Side-chain replacements in a minibinder against a Nocardia winged helix protein

The target is a winged helix DNA-binding protein from Nocardia.

Target sequence: MIDEQRQPTTAELVDVLQRAVALVRNHFAVNTTRLGVTPVQAKALGHLAEPLTLKELSARLGADLSNTATSVDRLESQGLVQKQIHPADRRARLVTLTPAGEALRVQLEEQVFGSVPALAVLDAEQQRELYALLELVVSH

Starting binder sequence: QNYKFTAAEKKLYEKYAIEFFSLAGKKIVPIEGAGNPNGMAELIEEFKKKNGLSDEDFEKFLQFVGQMFDDNALVKRVLKKAEQ

A model of the two together, with the target as the first chain:
């Protein structure tokens, strides 16, 4: 009998949530590795669909500016991004994708961010409901 | 993802991870169109051949890498060594 009609305990909810997160993280790590980047690098590329300053990218990654700069330097050494002096503020660095970086960003969207097999068991309505519940939790 | 690794396997796969990320980090590869971009298919075949890994062994290695990224101390150690 599936337990769909009884109230789950808090411990049961935490356990299943942790297991679902682990599946997503594993998919992310495996597929970024196949593409030659770490998960942090992949997340950075995913945010760079439009140019961002290092400060803006740091905020989106939840990382400090020094760690963000290190990650960007690695991406630059791989030919995936480039840094420019911001046209309106010479103290700011604007991070942009190279053509190679843009192509990899698209592949990451297809293989990592947009296609998580564990979540594909949910239809679109179920995904919207899950999203709304998780947003409530993380915004609290 | 229910792979359990022995202590010997963990040591072996950590060594492979250091080597793999060292190779990937040193190679600037062009991104090509659809398919396996950035020359990683060739890099992966070279890595498997050098280390005598079957396709099945490589998939098991990738599961180790997946679990590795949940271990912050291990990730830091591996990536630091990969940068030499």
């Amino acid at each position: 009998m599936i337990d769909e009609q009884r109230q789950p305990t808090t411990a049961e909810l935490v356990d299943v949530l942790q297991r679902a997160v682990a599946l997503v993280r594993n998919h992310f790590a495996v597929n970024t590795t196949r593409l030659g980047v770490t998960p942090v690098q992949a997340k950075a590329l995913g945010h760079l669909a439009e140019p961002l300053t290092l400060k803006e990218l740091s905020a989106r990654l939840g990382a400090d500016l020094s760690n963000t700069a290190t990650s960007v330097d690695r991406l630059e050494s791989q030919g995936l991004v480039q840094k420019q002096i911001h046209p309106a503020d010479r103290r700011a660095r604007l991070v942009t994708l190279t053509p190679a970086g843009e192509a990899l960003r698209v592949q990451l969207e297809e293989q990592v961010f947009g296609s998580v097999p564990a979540l594909a068991v949910l239809d679109a309505e179920q995904q919207r409901e899950l999203y709304a519940l998780l947003e409530l939790v993380v915004s609290h | 993802q229910n792979y359990k690794f022995t202590a010997a396997e963990k040591k072996l796969y950590e060594k492979y991870a250091i080597e793999f990320f060292s190779l990937a980090g040193k190679k600037i590869v062009p991104i090509e169109g659809a398919g396996n971009p950035n020359g990683m298919a060739e890099l992966i075949e070279e890595f498997k051949k050098k280390n005598g890994l079957s396709d099945e062994d490589f998939e098991k290695f990738l599961q180790f890498v997946g679990q590795m990224f949940d271990d912050n101390a291990l990730v830091k150690r591996v990536l630091k060594k990969a940068e030499q």

All structures and binding outcomes here are computed from modelled complexes, not measured.

1. The first candidate makes the replacement G35L in the starting binder, which serves as the template until a variant improves on it. This loop glycine only grazes target Q107. Predicted binding is essentially unchanged, and glycine stays. The leucine rests on target A103, but binder N38 loses its hydrogen bond to the backbone of target L35, so gain and loss may cancel.

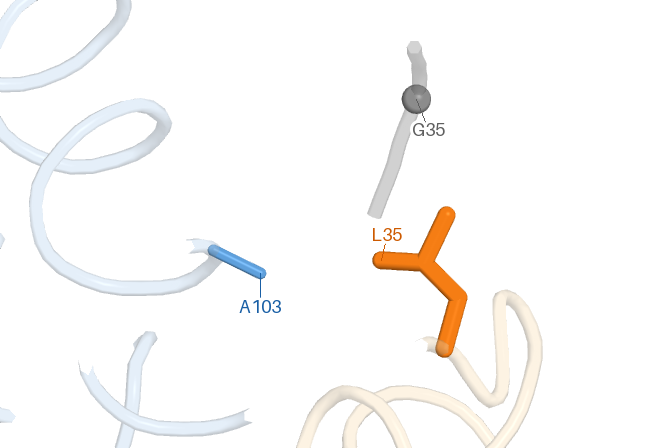
G35L beside target A103, with the old residue gray, the new one orange and the target blue. The close-ups each come from a single predicted structure, whose polar contacts are dashed; the discussion ignores those that don't recur across predictions.

2. In G25H/E59K/D70W, the original glycine brushes target Q78, while binder E59 and D70, both in helix 3, form salt bridges with target R34 and R25, respectively. Predicted binding is weaker, and the template stands. The candidate cannot be placed reliably on the target. Removing two acids that pair with arginines is a plausible cause, though no replacement can be blamed individually.

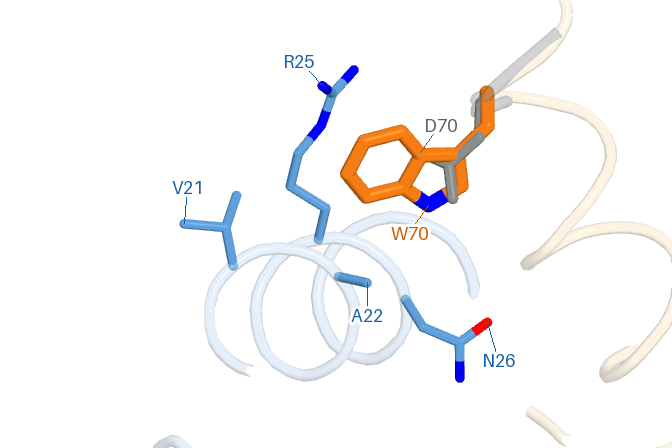
D70W with target V21, A22, R25 and N26.

3. F20Y/I44D/Q63Y spans three binder helices. F20 lies against target T33, I44 lightly touches target R34, and Q63 skims target N26 and V30. Predicted binding falls sharply, and the set is dropped. No dependable arrangement of the complex emerges. A charge in place of isoleucine or a bulky ring at position 63 might be poorly accommodated, but the effects cannot be separated.

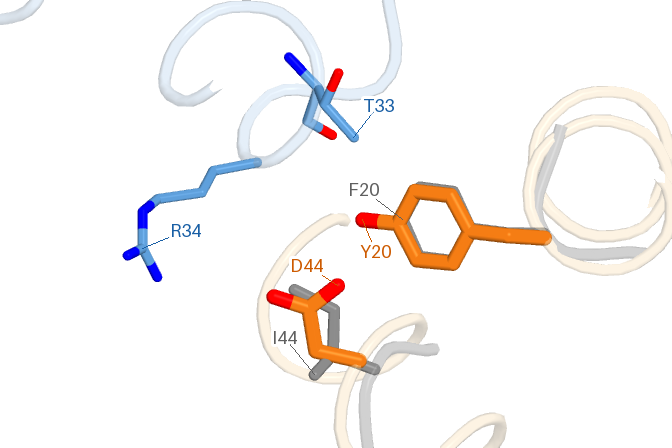
F20Y and I44D overlaid on the template's pose, with target T33 and R34.

4. D57E/K60A/F69N falls entirely within binder helix 3. D57 and K60 have no lasting target contact, whereas F69 sits against target A29, T38 and P39. The candidate is predicted to bind far more weakly and is set aside. Its position on the target is uncertain. Loss of the phenylalanine's broad nonpolar face is the likeliest explanation, although the other replacements may contribute.

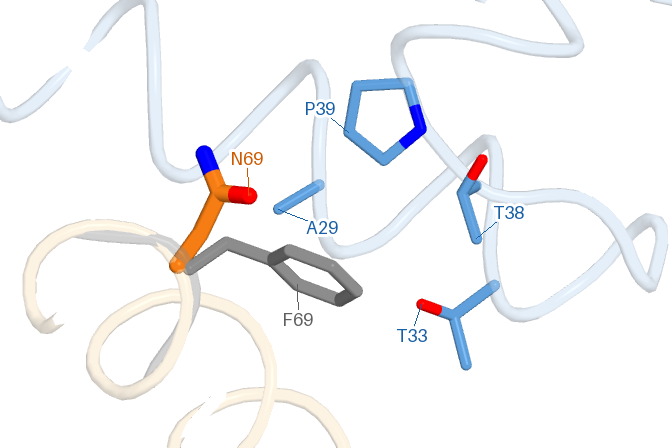
F69N among target A29, T33, T38 and P39.

5. N38V/V65N/E83H alters three kinds of interaction. Binder N38 hydrogen-bonds to the backbone of target L35, V65 leans on target T33, and E83 forms a salt bridge with target R74. Much weaker predicted binding leaves the template as it is. The model settles on no clear geometry. Each new side chain is ill suited to its predecessor's role, but their shares in the loss are unknown.

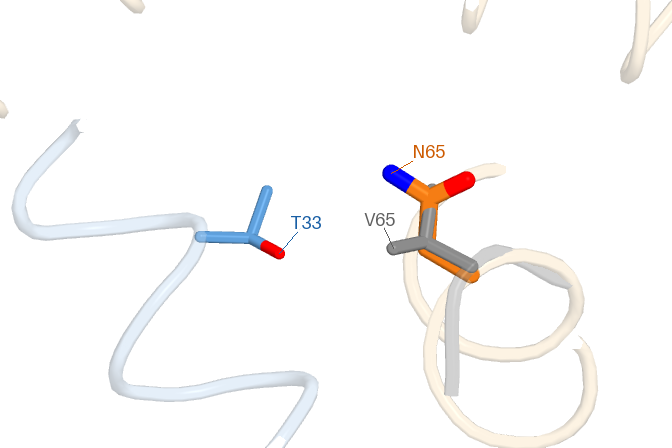
V65N superimposed on the template's pose beside target T33.

6. I28N changes a residue in binder helix 1 that rests against target Q78. Predicted binding is far weaker, so isoleucine is retained. Although the new contacts cannot be assigned, this single replacement ties the loss to position 28. Asparagine is similar in size but polar, which suggests that the site needs a nonpolar surface.

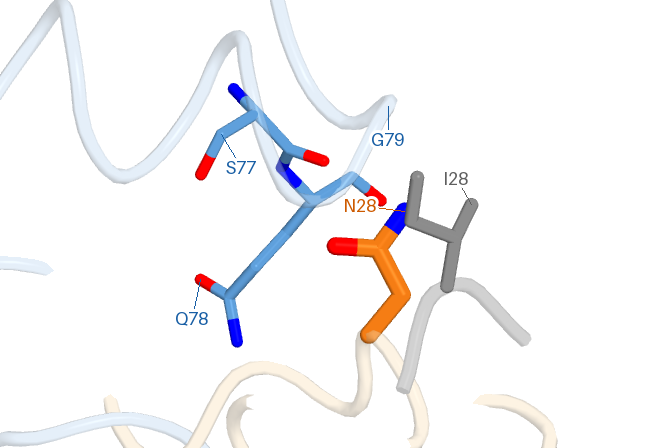
I28N overlaid on the template's pose, with target S77, Q78 and G79.

7. G66K puts a long, charged side chain in binder helix 3, where glycine makes glancing contact with target N26, A29 and V30. A large loss of predicted binding follows, and glycine remains. No trustworthy pose is obtained. The binder and target helices probably approach too closely here to admit lysine, so a residue with little contact may still have a size limit.

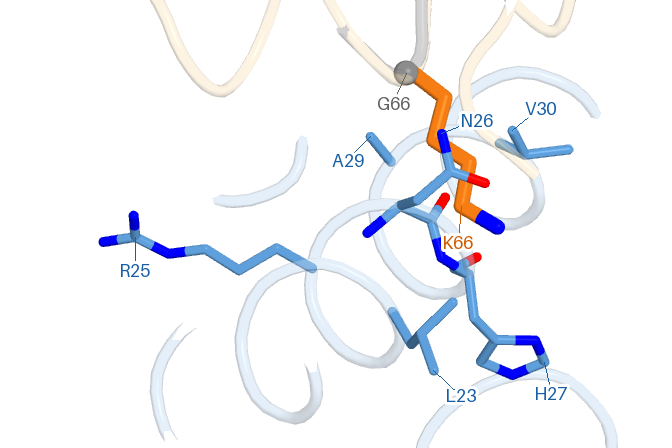
G66K laid onto the template's pose near target R25, N26, A29 and V30.

8. E32F replaces a glutamate in binder helix 1 that has no consistent partner on the target. Predicted binding is far stronger, and this candidate becomes the template. The ring nestles among target L35, A100, A103, L104 and Q107. The binder also shifts, bringing its F21 against target V37 and its I28 against target L80 and L104, while its N38 loses the hydrogen bond to target L35. Burial of a largely nonpolar patch appears to outweigh that loss.

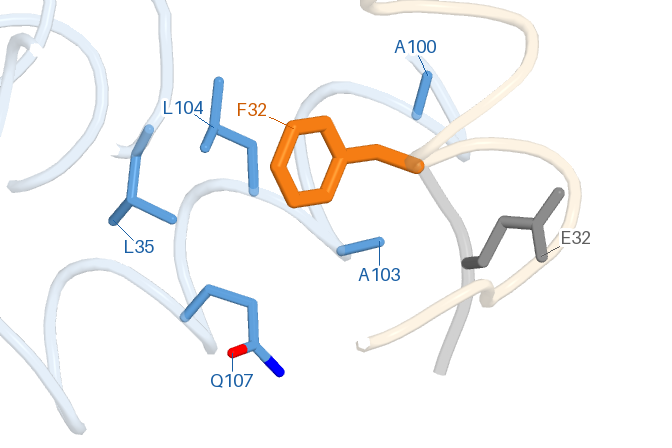
E32F with target L35, A100, A103, L104 and Q107.

9. E83K reverses a charge in binder helix 4, where glutamate lies along target R74 and forms a salt bridge with it. Predicted binding hardly moves, and the template keeps glutamate. The lysine finds no regular partner, and binder I28 slips away from target L104. The salt bridge seems to add little, perhaps because water competes for charges near the end of the chain.

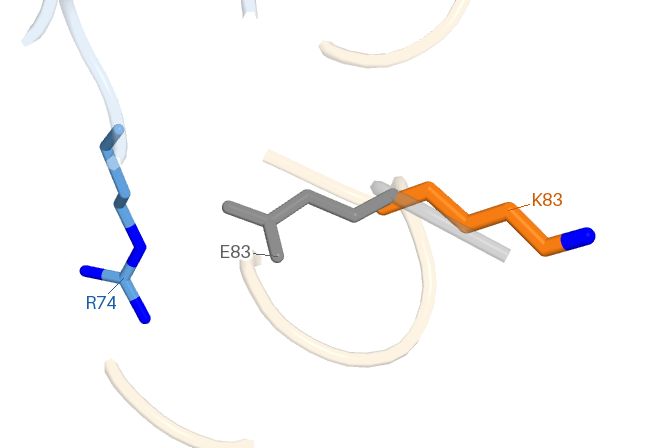
E83K beside target R74.

10. F20D/F32V/G33S changes three residues of binder helix 1. F20 contacts target T33, F32 covers the patch around target L35 and L104, and G33 just reaches target A100. The candidate has much weaker predicted binding and is not kept. Its placement is unresolved. Stripping two aromatic rings from the interface probably costs considerable packing, though an effect of the serine cannot be excluded.

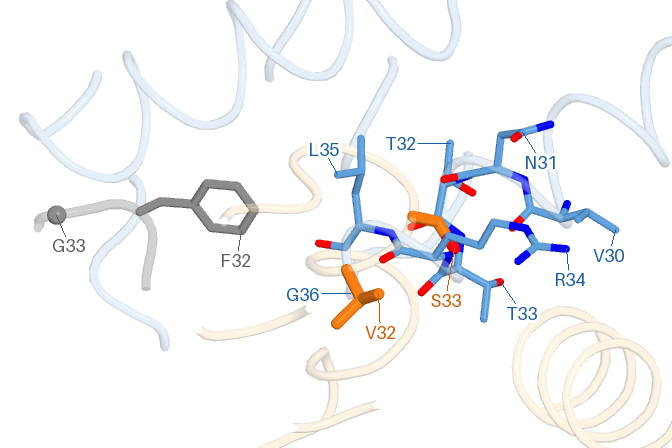
F32V and G33S overlaid on the template's pose, with target residues V30 through G36.

11. F32W enlarges the binder ring that contacts target L35, A100, A103, L104 and Q107. Predicted binding is about the same, so phenylalanine stays. Tryptophan covers the same residues and adds a hydrogen bond to the backbone of target L35. Either ring seems to fill the site adequately, and the new bond may only repay the cost of taking its polar groups out of water.

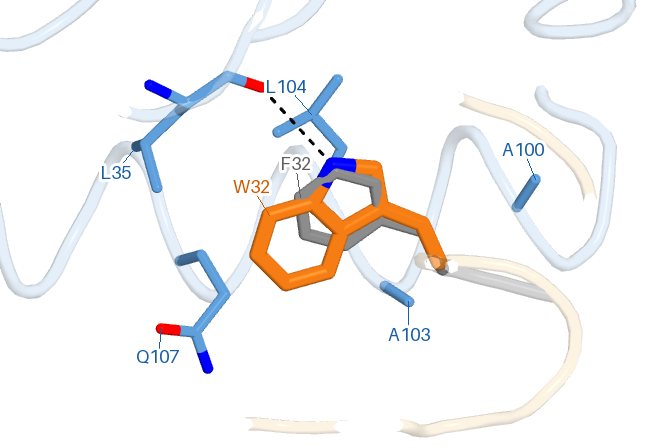
F32W among target L35, A100, A103, L104 and Q107.

12. K76N replaces a lysine in binder helix 4 that makes no persistent contact with the target. Predicted binding strengthens, and the replacement joins E32F in the template. The asparagine only brushes target R74, and binder F21 loses contact with target T33, so the contacts alone do not explain the gain. Removing a positive charge near that arginine may relieve repulsion.

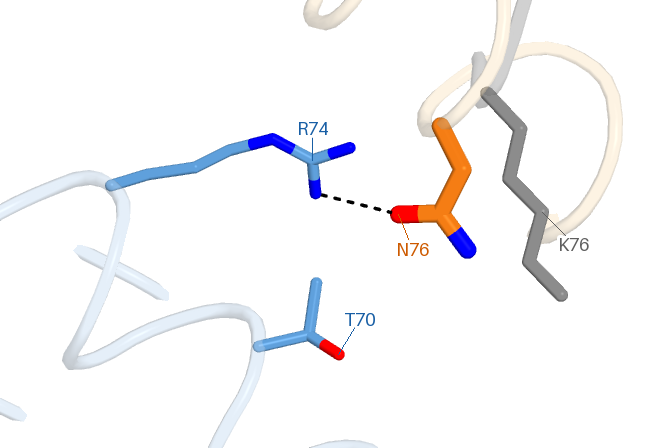
K76N with target T70 and R74.

13. F32T substitutes a small polar residue for the binder ring, which in this template lies against target L35, A103, L104 and Q107. Predicted binding drops steeply, and the replacement is rejected. Threonine packs only against target A100, and binder F21 loses contact with target G36. Together with the glutamate and tryptophan results, this points to a need for a large nonpolar surface at position 32.

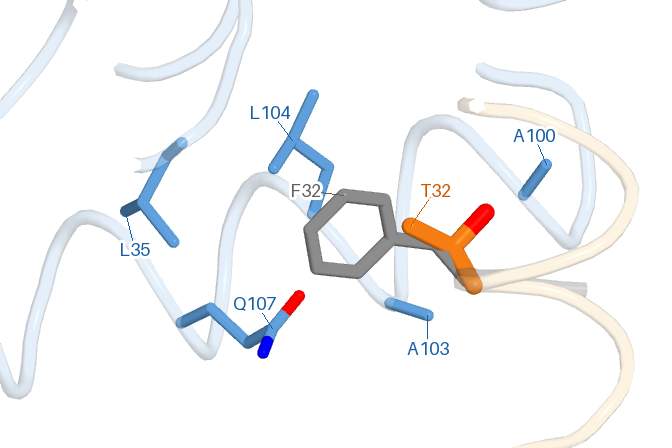
F32T with target L35, A100, A103, L104 and Q107.

14. A24G removes a methyl group in binder helix 1 that sits against target G36. The result is weaker predicted binding, and alanine is kept. Glycine makes no sustained contact in its place. The methyl probably fills the space over a target residue that has no side chain, and glycine may also make the binder helix less stable.

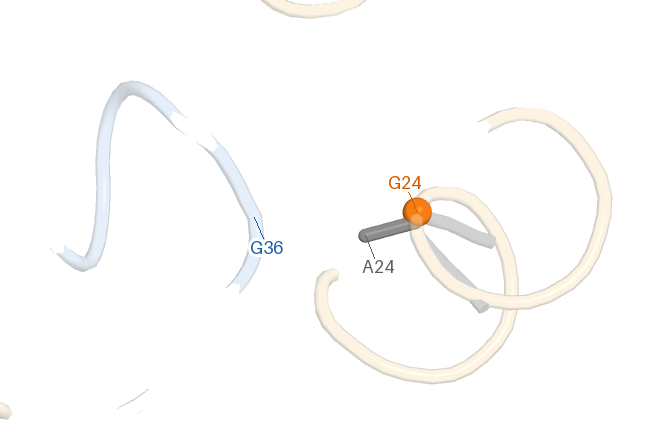
A24G opposite target G36.

15. In F20Y/G66A/K80D, the original phenylalanine rests on target T33, the glycine grazes target A29, and the lysine in helix 4 has no stable target contact. Predicted binding is stronger, and all three replacements enter the template. Y20 keeps the packing and adds a hydrogen bond to the backbone of target T33, while A66 lightly touches target N26 and A29. D80 forms a salt bridge with target R74, against which binder E83 no longer packs. The new polar interactions are plausible contributors, but neither is tested alone. Tyrosine is evidently tolerated here, which shifts suspicion in candidate 3 toward I44D or Q63Y.

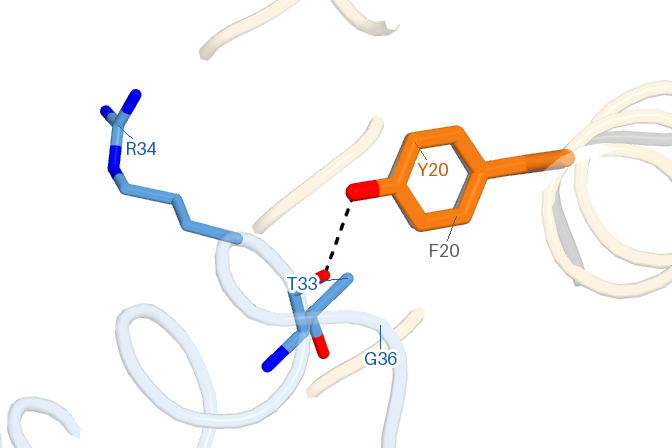
F20Y with target T33, R34 and G36.

16. A66S adds a hydroxyl to the binder alanine that skims target N26 and A29. There is no appreciable change in predicted binding, and alanine remains. Serine hydrogen-bonds to target N26, perhaps merely trading away a bond to water. Set beside the lysine result, this suggests that small size matters more than polarity at position 66.

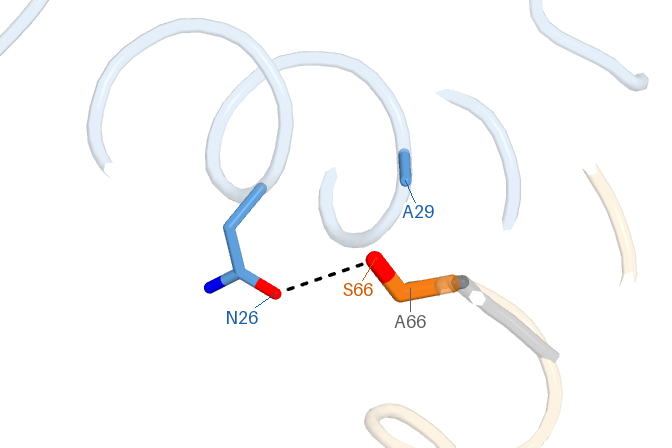
A66S beside target N26 and A29.

The best design overall is candidate 15, which carries F20Y/E32F/G66A/K76N/K80D and is predicted to bind far more strongly than the starting binder.

Final binder sequence: QNYKFTAAEKKLYEKYAIEYFSLAGKKIVPIFGAGNPNGMAELIEEFKKKNGLSDEDFEKFLQFVAQMFDDNALVNRVLDKAEQ

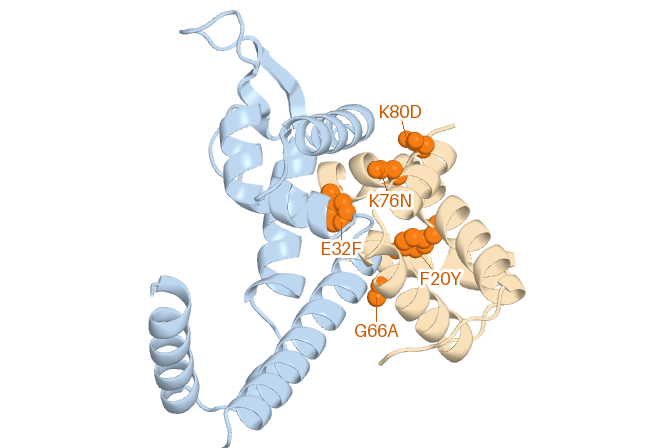
The final complex, with the target pale blue, the binder pale orange and the side chains that differ from the start as orange spheres.

The predictions favor a binder whose first helix presents a well-filled nonpolar face. The clearest preferences are a large aromatic residue at position 32, against target L35, L104 and Q107; isoleucine over asparagine at 28, against target L80 and L104; and alanine over glycine at 24, against target G36. In the model, binder Y20, L62 and V65 surround target T33, and binder F69 covers target A29, T38 and P39, although none of these positions is tested alone.

Around this core, the predictions favor acidic or neutral residues facing the target's arginines: binder E59 at target R34, binder D70 at target R25, and binder N76 and D80 at target R74. The evidence for those acids comes from combined replacements, and the charge at binder position 83 matters little. The changes to avoid are small or charged residues at 32, polar residues in place of the nonpolar anchors, a long side chain at 66 and lysine at 76. An extra hydrogen bond at a site that already fits does not by itself ensure stronger predicted binding.